Mutating a nanobody against a PIN family toxin

The target was a putative toxin-antitoxin system toxin component of the PIN family, from unclassified Armatimonadota.

Target sequence, possibly one domain of the protein: MNVVLDTNTIVSAIGWDGPPRRVLLALRVGRHALITSPDLLGELTAVLRYPRLHPIAGHPLLAEVLAWIHRPEHLVYPLEHVDVIRADPADNMVLEAAIAGKADAIVSGDQHLLALKQFRGIPVMAAAAFASAHL

Starting nanobody, numbered sequentially along the chain: QVQLQESGGGLVQAGGSLRLSCAASGSLLSFISVGWYRQAPGKQRELVAHSVGDVGAEYADSVKGRFTISRDNAKNTVYLQMNSLKPEDTAVYYCNAFRLRSASSPTDYWGQGTQVTVSS

Predicted structure:
């Protein structure tokens, strides 16, 4: 499956042992394909520089995950802009990557994204639900 | 819109203990960091403690060894156990939750605060 992860899911996978980590590691070993974009990578990079996330900067998984996520085979370049999530406009970058990558699933814990249930036939689900259904 | 509500503040004698609670209206797992700040009269708001993932908590030097942050994700509640309280700990204590994605940019959510007063 072609899968988009939102930034919160990636950071949670680095910082917590739980369903987000299970999903990320399954993608890393090739069970599913990661889709990401320059906008999503830029957000991840910016977020990891916040002083409040300093304890995550020392996590042993961080360097490994960053190297893997930045591989060019994961990148798509969205051409279509959408304005579906008005309460959190930055969440539209997740939807834009999903369109460009022809995603089969969007994995997110964000309430605005999850409330969609699906977007243009692409299911939106939490990491625990993805792990239960596809791992 | 996330709502944070603090409780557990009050008046306590020096050397005493209090436990602050912060109830969130949504899942704590949607936040990268949850924590506590305080503001004494005439001072700037300062970090007391925050909890980030499964790798750590950070504490202000003035509270290390005396305060402990914890969370109960099932109850969407963050706690601050405050032991060996000193008059210098007198402040309004604010719950904070930090989220990576929201309506504009990385967003802080703040409670309304709970007063802690430590008498000598």
């Amino acid at each position: 499956m072609n899968v988009v992860l939102d930034t919160n899911t990636i950071v949670s996978a680095i910082g917590w042992d739980g369903p987000p980590r299970r999903v990320l590691l399954a993608l890393r070993v090739g069970r599913h394909a990661l889709i990401t974009s320059p906008d999503l990578l830029g957000e991840l990079t910016a977020v990891l520089r916040y002083p409040r996330l300093h304890p995550i900067a020392g996590h042993p998984l961080l360097a490994e995950v960053l190297a893997w996520i930045h591989r060019p085979e994961h990148l798509v370049y969205p051409l279509e802009h959408v304005d579906v999530i008005r309460a959190d406009p930055a969440d539209n970058m997740v939807l834009e990557a999903a369109i460009a990558g022809k995603a089969d699933a969007i994995v997110s814990g964000d309430q605005h994204l999850l409330a969609l249930k699906q977007f243009r036939g692409i299911p939106v689900m939490a990491a625990a639900a993805f792990a239960s259904a596809h791992l | 819109q996330v709502q944070l509500q603090e409780s557990g503040g009050g008046l306590v004698q020096a050397g005493g203990s209090l436990r602050l609670s912060c109830a969130a209206s949504g899942s704590l797992l949607s936040f990268i960091s949850v924590g506590w700040y305080r503001q004494a009269p005439g001072k700037q708001r300062e970090l007391v403690a925050h909890s980030v993932g499964d790798v750590g908590a950070e504490y202000a030097d003035s509270v290390k060894g005396r305060f402990t942050i914890s969370r109960d994700n099932a109850k969407n509640t963050v706690y601050l156990q405050m032991n060996s309280l000193k008059p210098e700990d007198t402040a309004v204590y604010y719950c904070n939750a930090f989220r990576l994605r929201s309506a504009s940019s990385p967003t802080d959510y703040w409670g309304q605060g709970t007063q802690v007063t430590v008498s000598s």

Nothing here was measured: every structure and every effect on binding is a prediction.

The first step made S30R in the binder's CDR1 and G53M in CDR2. Neither old residue had known contacts, since the starting design could not be placed reliably on the target. Were the binder to take on both mutations, the predicted result would be a large improvement in binding. M53 settled against the target's V11, G15 and W16, while R30 found no consistent partner. A flexible, hydrophobic methionine plausibly fills that patch as glycine cannot, though the mutations were not tested separately. This design became the baseline.

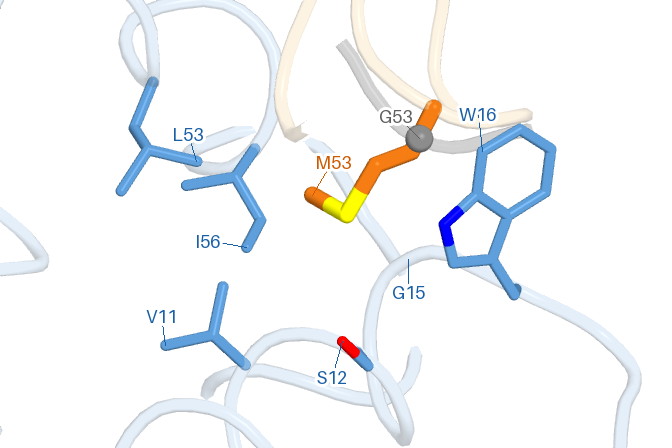
G53M near the target's V11, G15 and W16, with the old side chain in gray, the new one in orange and target residues in blue. Each close-up shows one of several predicted models, with close polar atoms joined by dashes; the text follows the consensus of the predictions, so the two can differ.

Next came V52Y in CDR2 and P106I in CDR3. The valine had rested on the target's P55 and the proline on its Y50. With both applied, predicted binding was sharply reduced, and the binder no longer had a dependable position. Tyrosine may have been too bulky, or losing proline may have loosened CDR3. The baseline stayed.

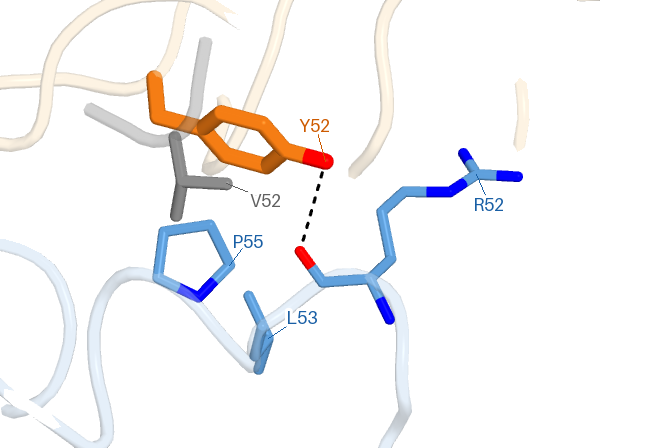
V52Y beside the target's R52, L53 and P55.

F31V in CDR1 and S104A in CDR3 changed residues that only grazed the target, F31 at W16 and S104 at Y50 and A90. If these were applied, binding was expected to go far down. V31 still brushed W16, and A104 brushed E43 and Y50. Elsewhere, the binder's R30 reached target G109 and its L100 made a backbone hydrogen bond with target N8, but its L29 lost W16 and its V55 lost H59. The loops may have shifted, though these contacts hardly explain so large a drop. Neither mutation was kept.

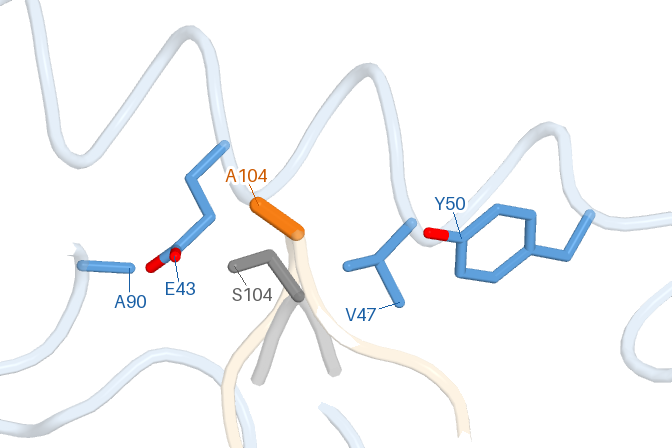
S104A with the target's E43, V47, Y50 and A90.

The following step paired L29S in CDR1 with the reversion M53G. L29 had leaned on the target's W16, and M53 had covered V11, G15 and W16. The modelled result was a heavy loss of binding, with no clear docking arrangement left. Stripping two hydrophobic side chains from around the same tryptophan was probably too much, and the baseline held.

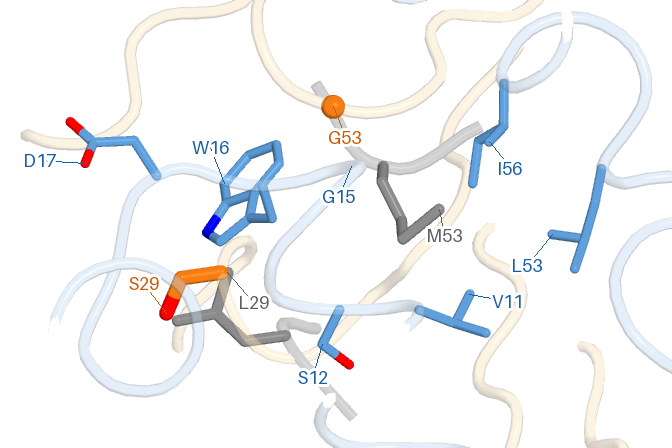
M53G and L29S around the target's V11, G15 and W16.

D54I in CDR2 came with S102K in CDR3. D54 had lain against the target's W16 and shared a backbone-to-backbone hydrogen bond with G15, while S102 had hydrogen-bonded to target D88. With these applied, predicted binding was greatly reduced and the placement became uncertain. A backbone bond needs no particular side chain, but branched isoleucine could have distorted the turn presenting it. Both were dropped.

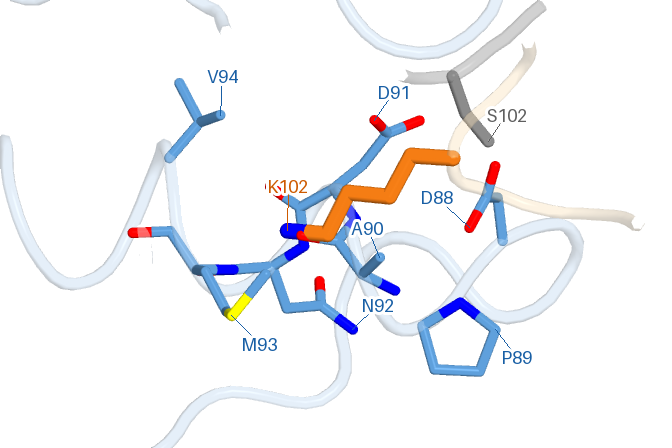
S102K laid onto the baseline pose, near the target's D88, A90 and D91.

Then came V55F in CDR2 and L100V in CDR3. V55 had touched the target's P55 and H59, and L100 its V47 and Y50. If both were made, binding was predicted to go down. F55 spread over I14, G15, I56 and H59 but let go of P55, and V100 kept leucine's partners. The ring may have fitted awkwardly, or the shorter valine may have buried less surface. Touching more of the target was not enough to displace the baseline.

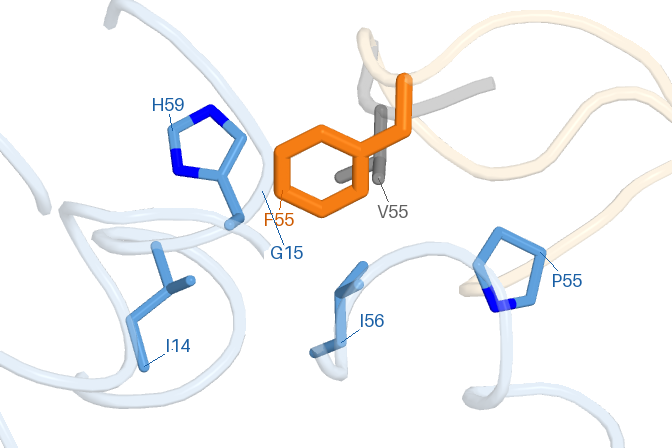
V55F among the target's I14, G15, P55, I56 and H59.

S33L in CDR1 was combined with D54T. S33 had been in faint contact with the target's R52, and D54 had sat at G15 and W16. Were the binder to carry these, a large loss of binding would be expected. No reliable complex emerged, and the pair was set aside. Threonine branches close to the backbone just as isoleucine does, so it might have strained the same turn, while leucine might have crowded R52.

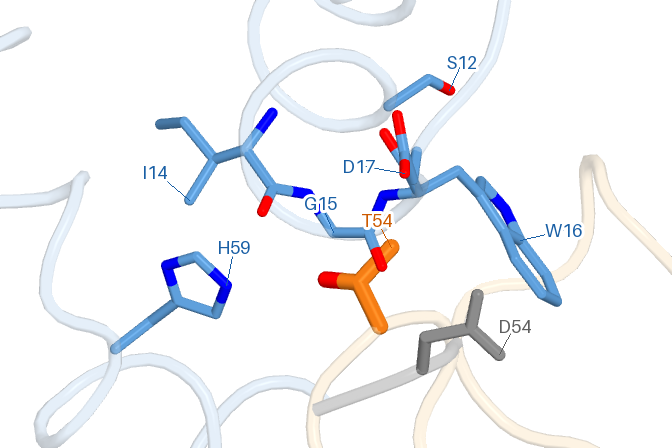
D54T laid onto the baseline pose, beside the target's G15, W16 and D17.

D54N and S102A were subtler changes to the residues that bonded with the target's G15 and D88. With them applied, computed binding was much weaker, and the binder's position was unresolved. Asparagine keeps aspartate's shape without its charge, and alanine is serine without its hydroxyl. This suggested that the charge, the hydroxyl or both mattered, so branching at 54 was unlikely to be the whole story. The baseline was unchanged.

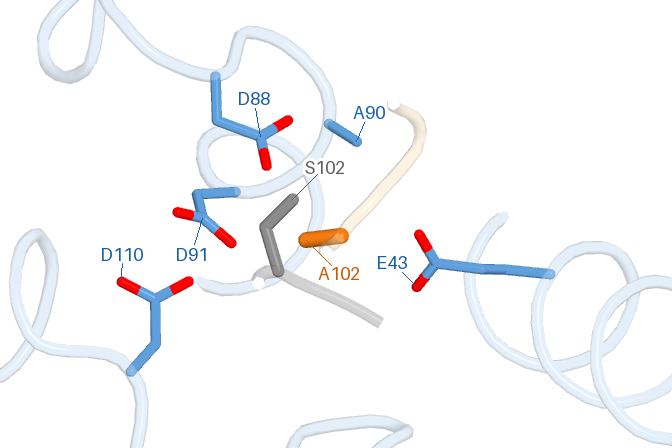
S102A laid onto the baseline pose, near the target's D88, D91 and D110.

Two CDR3 mutations followed, F98D and S102L. F98 had pressed against the target's R52, and S102 had bonded to D88. If these were applied, modelled binding would fall steeply. The design had no convincing fit and was discarded. Aspartate might seem a natural partner for arginine, but it lacks the broad aromatic face that arginine can lie against. Leucine, meanwhile, offered no hydrogen bond to an acidic pocket.

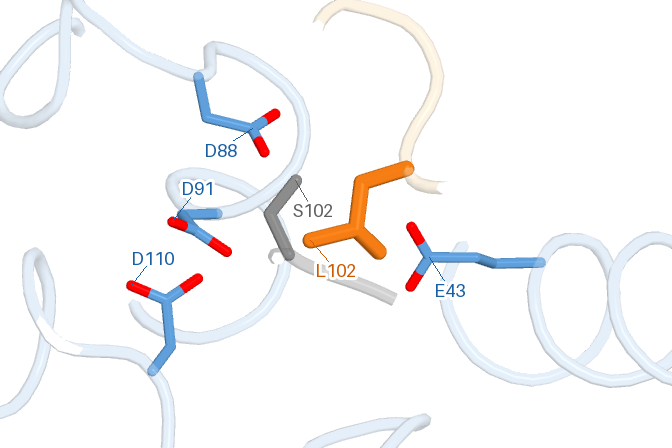
S102L laid onto the baseline pose, near the target's E43, D88, D91 and D110.

D54T returned, now with E58D, also in CDR2. D54 had met the target's G15 and W16, while E58 had hydrogen-bonded to its H54 and rested on P55. The predicted result was a large loss of binding, without a trustworthy pose. Threonine at 54 had now accompanied a collapse with two different partners, making it the likelier cause, though it was never tested alone. The baseline remained.

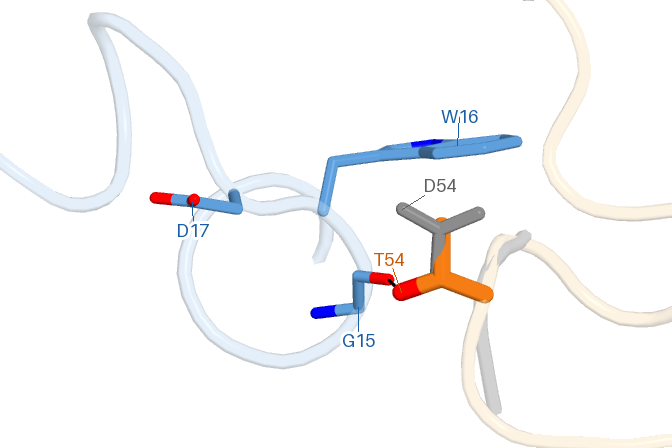
D54T next to the target's G15, W16 and D17.

S102Y and S105D replaced CDR3 serines that both hydrogen-bonded to the target's D88. With the pair applied, binding was predicted to be severely reduced. The binder could not be positioned with any certainty, and neither mutation went forward. Small hydroxyls suit a carboxylate at close range, whereas tyrosine needs far more room and aspartate would probably be repelled.

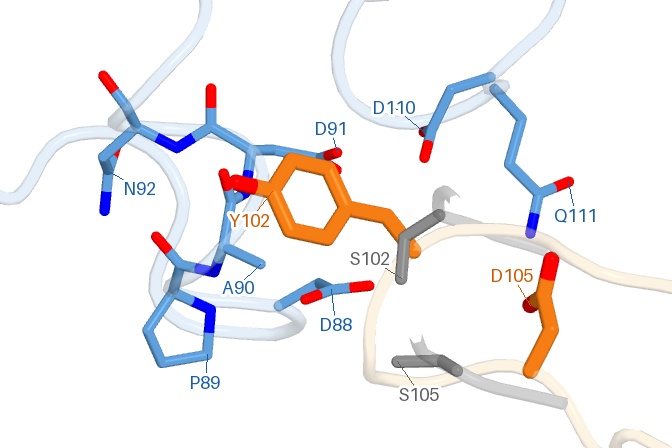
S102Y and S105D laid onto the baseline pose, around the target's D88, A90 and D91.

S33D and F98V both involved the target's R52, which S33 had skimmed and F98 had lain against. If both were introduced, expected binding would drop a long way. No settled arrangement appeared, so the baseline stood. Once again, an added acid near the arginine did not appear to compensate for removing the aromatic ring.

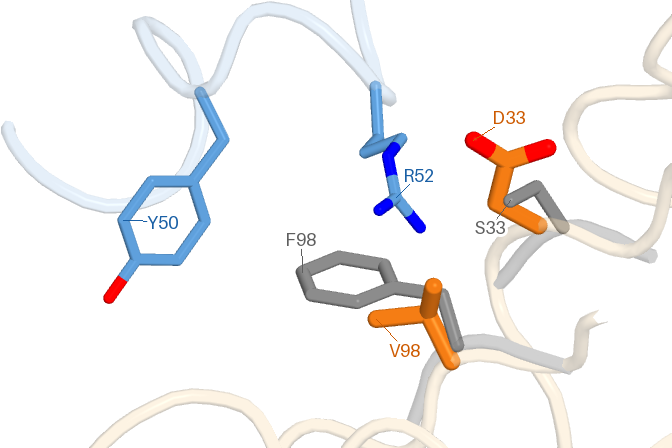
F98V and S33D laid onto the baseline pose, by the target's Y50 and R52.

The next step joined V55L to D108F in CDR3. V55 had sat on the target's P55 and H59, and D108 had formed a salt bridge with R52. Were the binder to take these on, the modelled result would be a major loss of binding. Its placement became doubtful, and both were rejected. Removing the charge pair was a plausible cause, although a larger residue at 55 had also featured in an earlier decline.

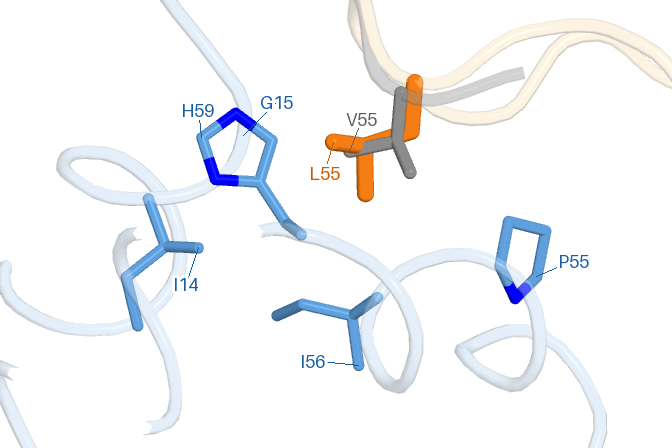
V55L near the target's P55, I56 and H59.

L28R and F31W altered CDR1 residues that had only lightly touched the target's W16. With both applied, predicted binding was far weaker and no dependable pose survived. Such marginal contacts did not explain this, though the original residues may have supported the loop's own shape. The baseline was retained.

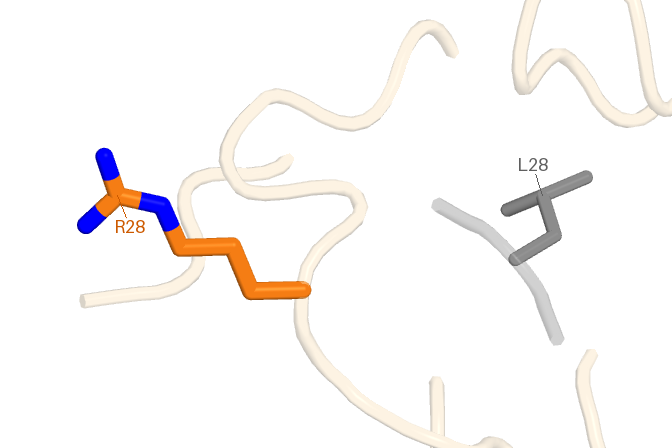
L28R laid onto the baseline pose, with no target residue close enough to be drawn.

I32F in CDR1 was tried with S105D. I32 had nestled against the target's L53, and S105 had bonded to D88. If these were applied, computed binding would go down sharply. The complex was again ill defined, and the pair was dropped. Phenylalanine may have overfilled the space by L53, and aspartate again put like charges together.

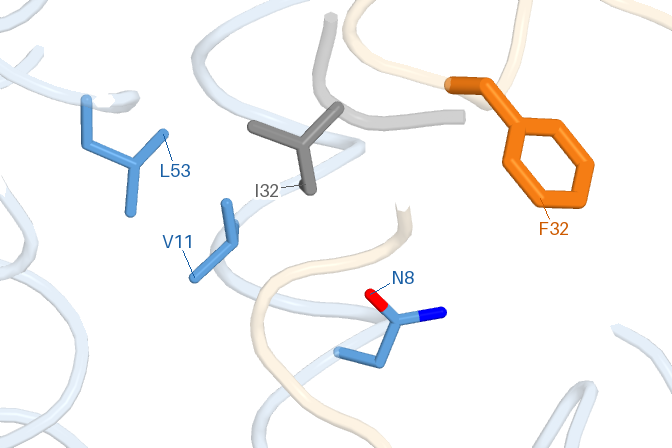
I32F laid onto the baseline pose, near the target's N8, V11 and L53.

M53G and E58D then appeared together. M53 had covered the target's V11, G15 and W16, and E58 had engaged H54 and P55. The predicted result was a loss of binding, though the binder stayed docked. D58 kept the hydrogen bond and lay against both H54 and P55, whereas G53 merely skimmed G15 and W16. The binder's V52 gained target I56, its D54 bonded to the backbone of D17, and its L100 reached V11. These additions apparently could not make up for the missing methionine, and the baseline stayed.

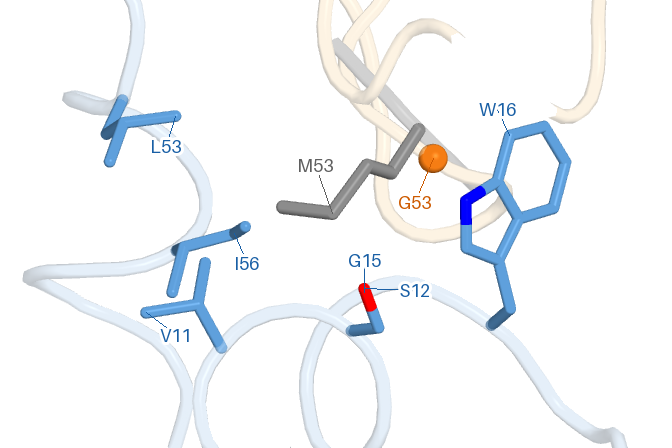
M53G by the target's V11, G15 and W16.

L29S was next paired with R99E in CDR3. L29 had leaned on the target's W16, and R99 had just brushed G109. With these applied, predicted binding was enhanced. S29 still sat against W16, E99 had no lasting contact, and the binder's framework Y37 lost a hydrogen bond to target R52. The contacts did not explain the gain, though removing a positive charge near the target's R52 side of the interface might have helped. Serine at 29 seemed tolerable with M53 present. This became the baseline.

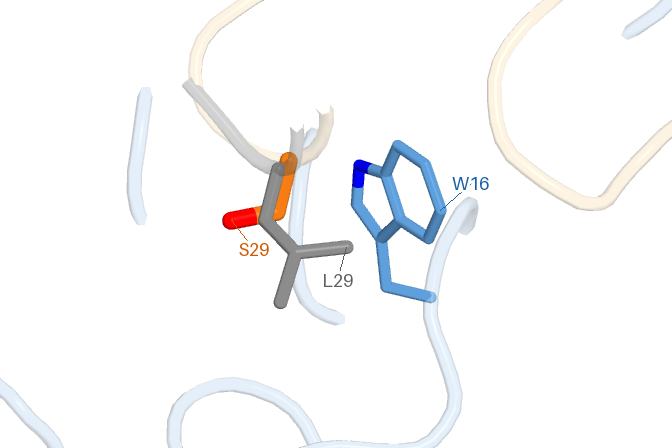
L29S against the target's W16.

E58K and S102K were made on that new baseline, where E58 bonded to the target's H54 and touched P55, and S102 bonded to D88. If both were applied, binding was expected to go far down. K102 formed a salt bridge with target D91, but K58 had no stable partner. The binder also lost the contact of I32 with R52, the salt bridge of R101 with D110, and the contact of A103 with A46. The new charge pair seemingly came at the expense of the surrounding fit, and neither lysine was kept.

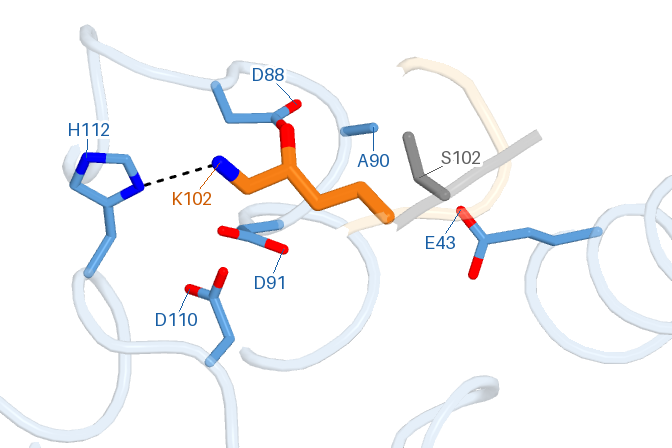
S102K among the target's D88, D91 and D110.

The best design overall carried L29S, S30R, G53M and R99E. It had a confidently modelled interface and far better predicted binding than the start.

Final sequence: QVQLQESGGGLVQAGGSLRLSCAASGSLSRFISVGWYRQAPGKQRELVAHSVMDVGAEYADSVKGRFTISRDNAKNTVYLQMNSLKPEDTAVYYCNAFELRSASSPTDYWGQGTQVTVSS

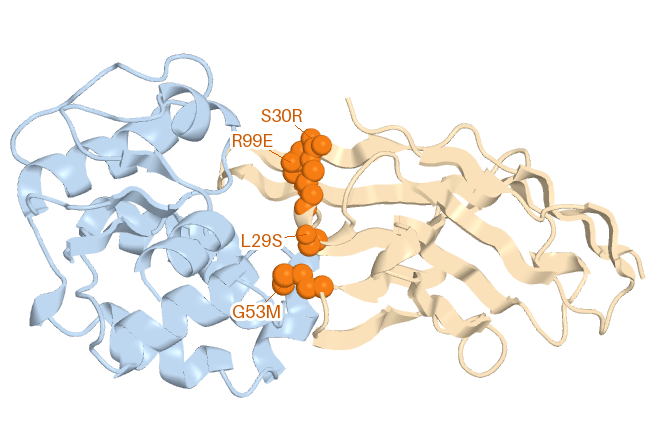
The final complex, with the target in pale blue, the binder in pale orange and side chains that differ from the start as orange spheres.

The predictions favored a binder that covers the target's V11, G15 and W16 with a hydrophobic side chain such as M53, flanked by S29, framework R71 and an aspartate at 54 whose backbone bonds to G15. Around target H54 and P55, they favored compact valines at 52 and 55 and an acid at 58. Target R52 was best served by aromatic F98, a hydrogen bond from N96 and a salt bridge from D108, with I32 reaching both it and L53.

Along CDR3, the favored design laid L100 and P106 against target Y50 and used the backbone of A103 to bond with E43 and Y50. Its R101 engaged N8, D110 and H112, and a small hydroxyl at 102 met D88. Because mutations came in pairs, individual blame remains uncertain, but the predictions argued against glycine at 53, replacing D54, F98 or S102, an acid at 105, extra bulk at snug hydrophobic sites, and assuming that CDR1 residues with little target contact are free to change.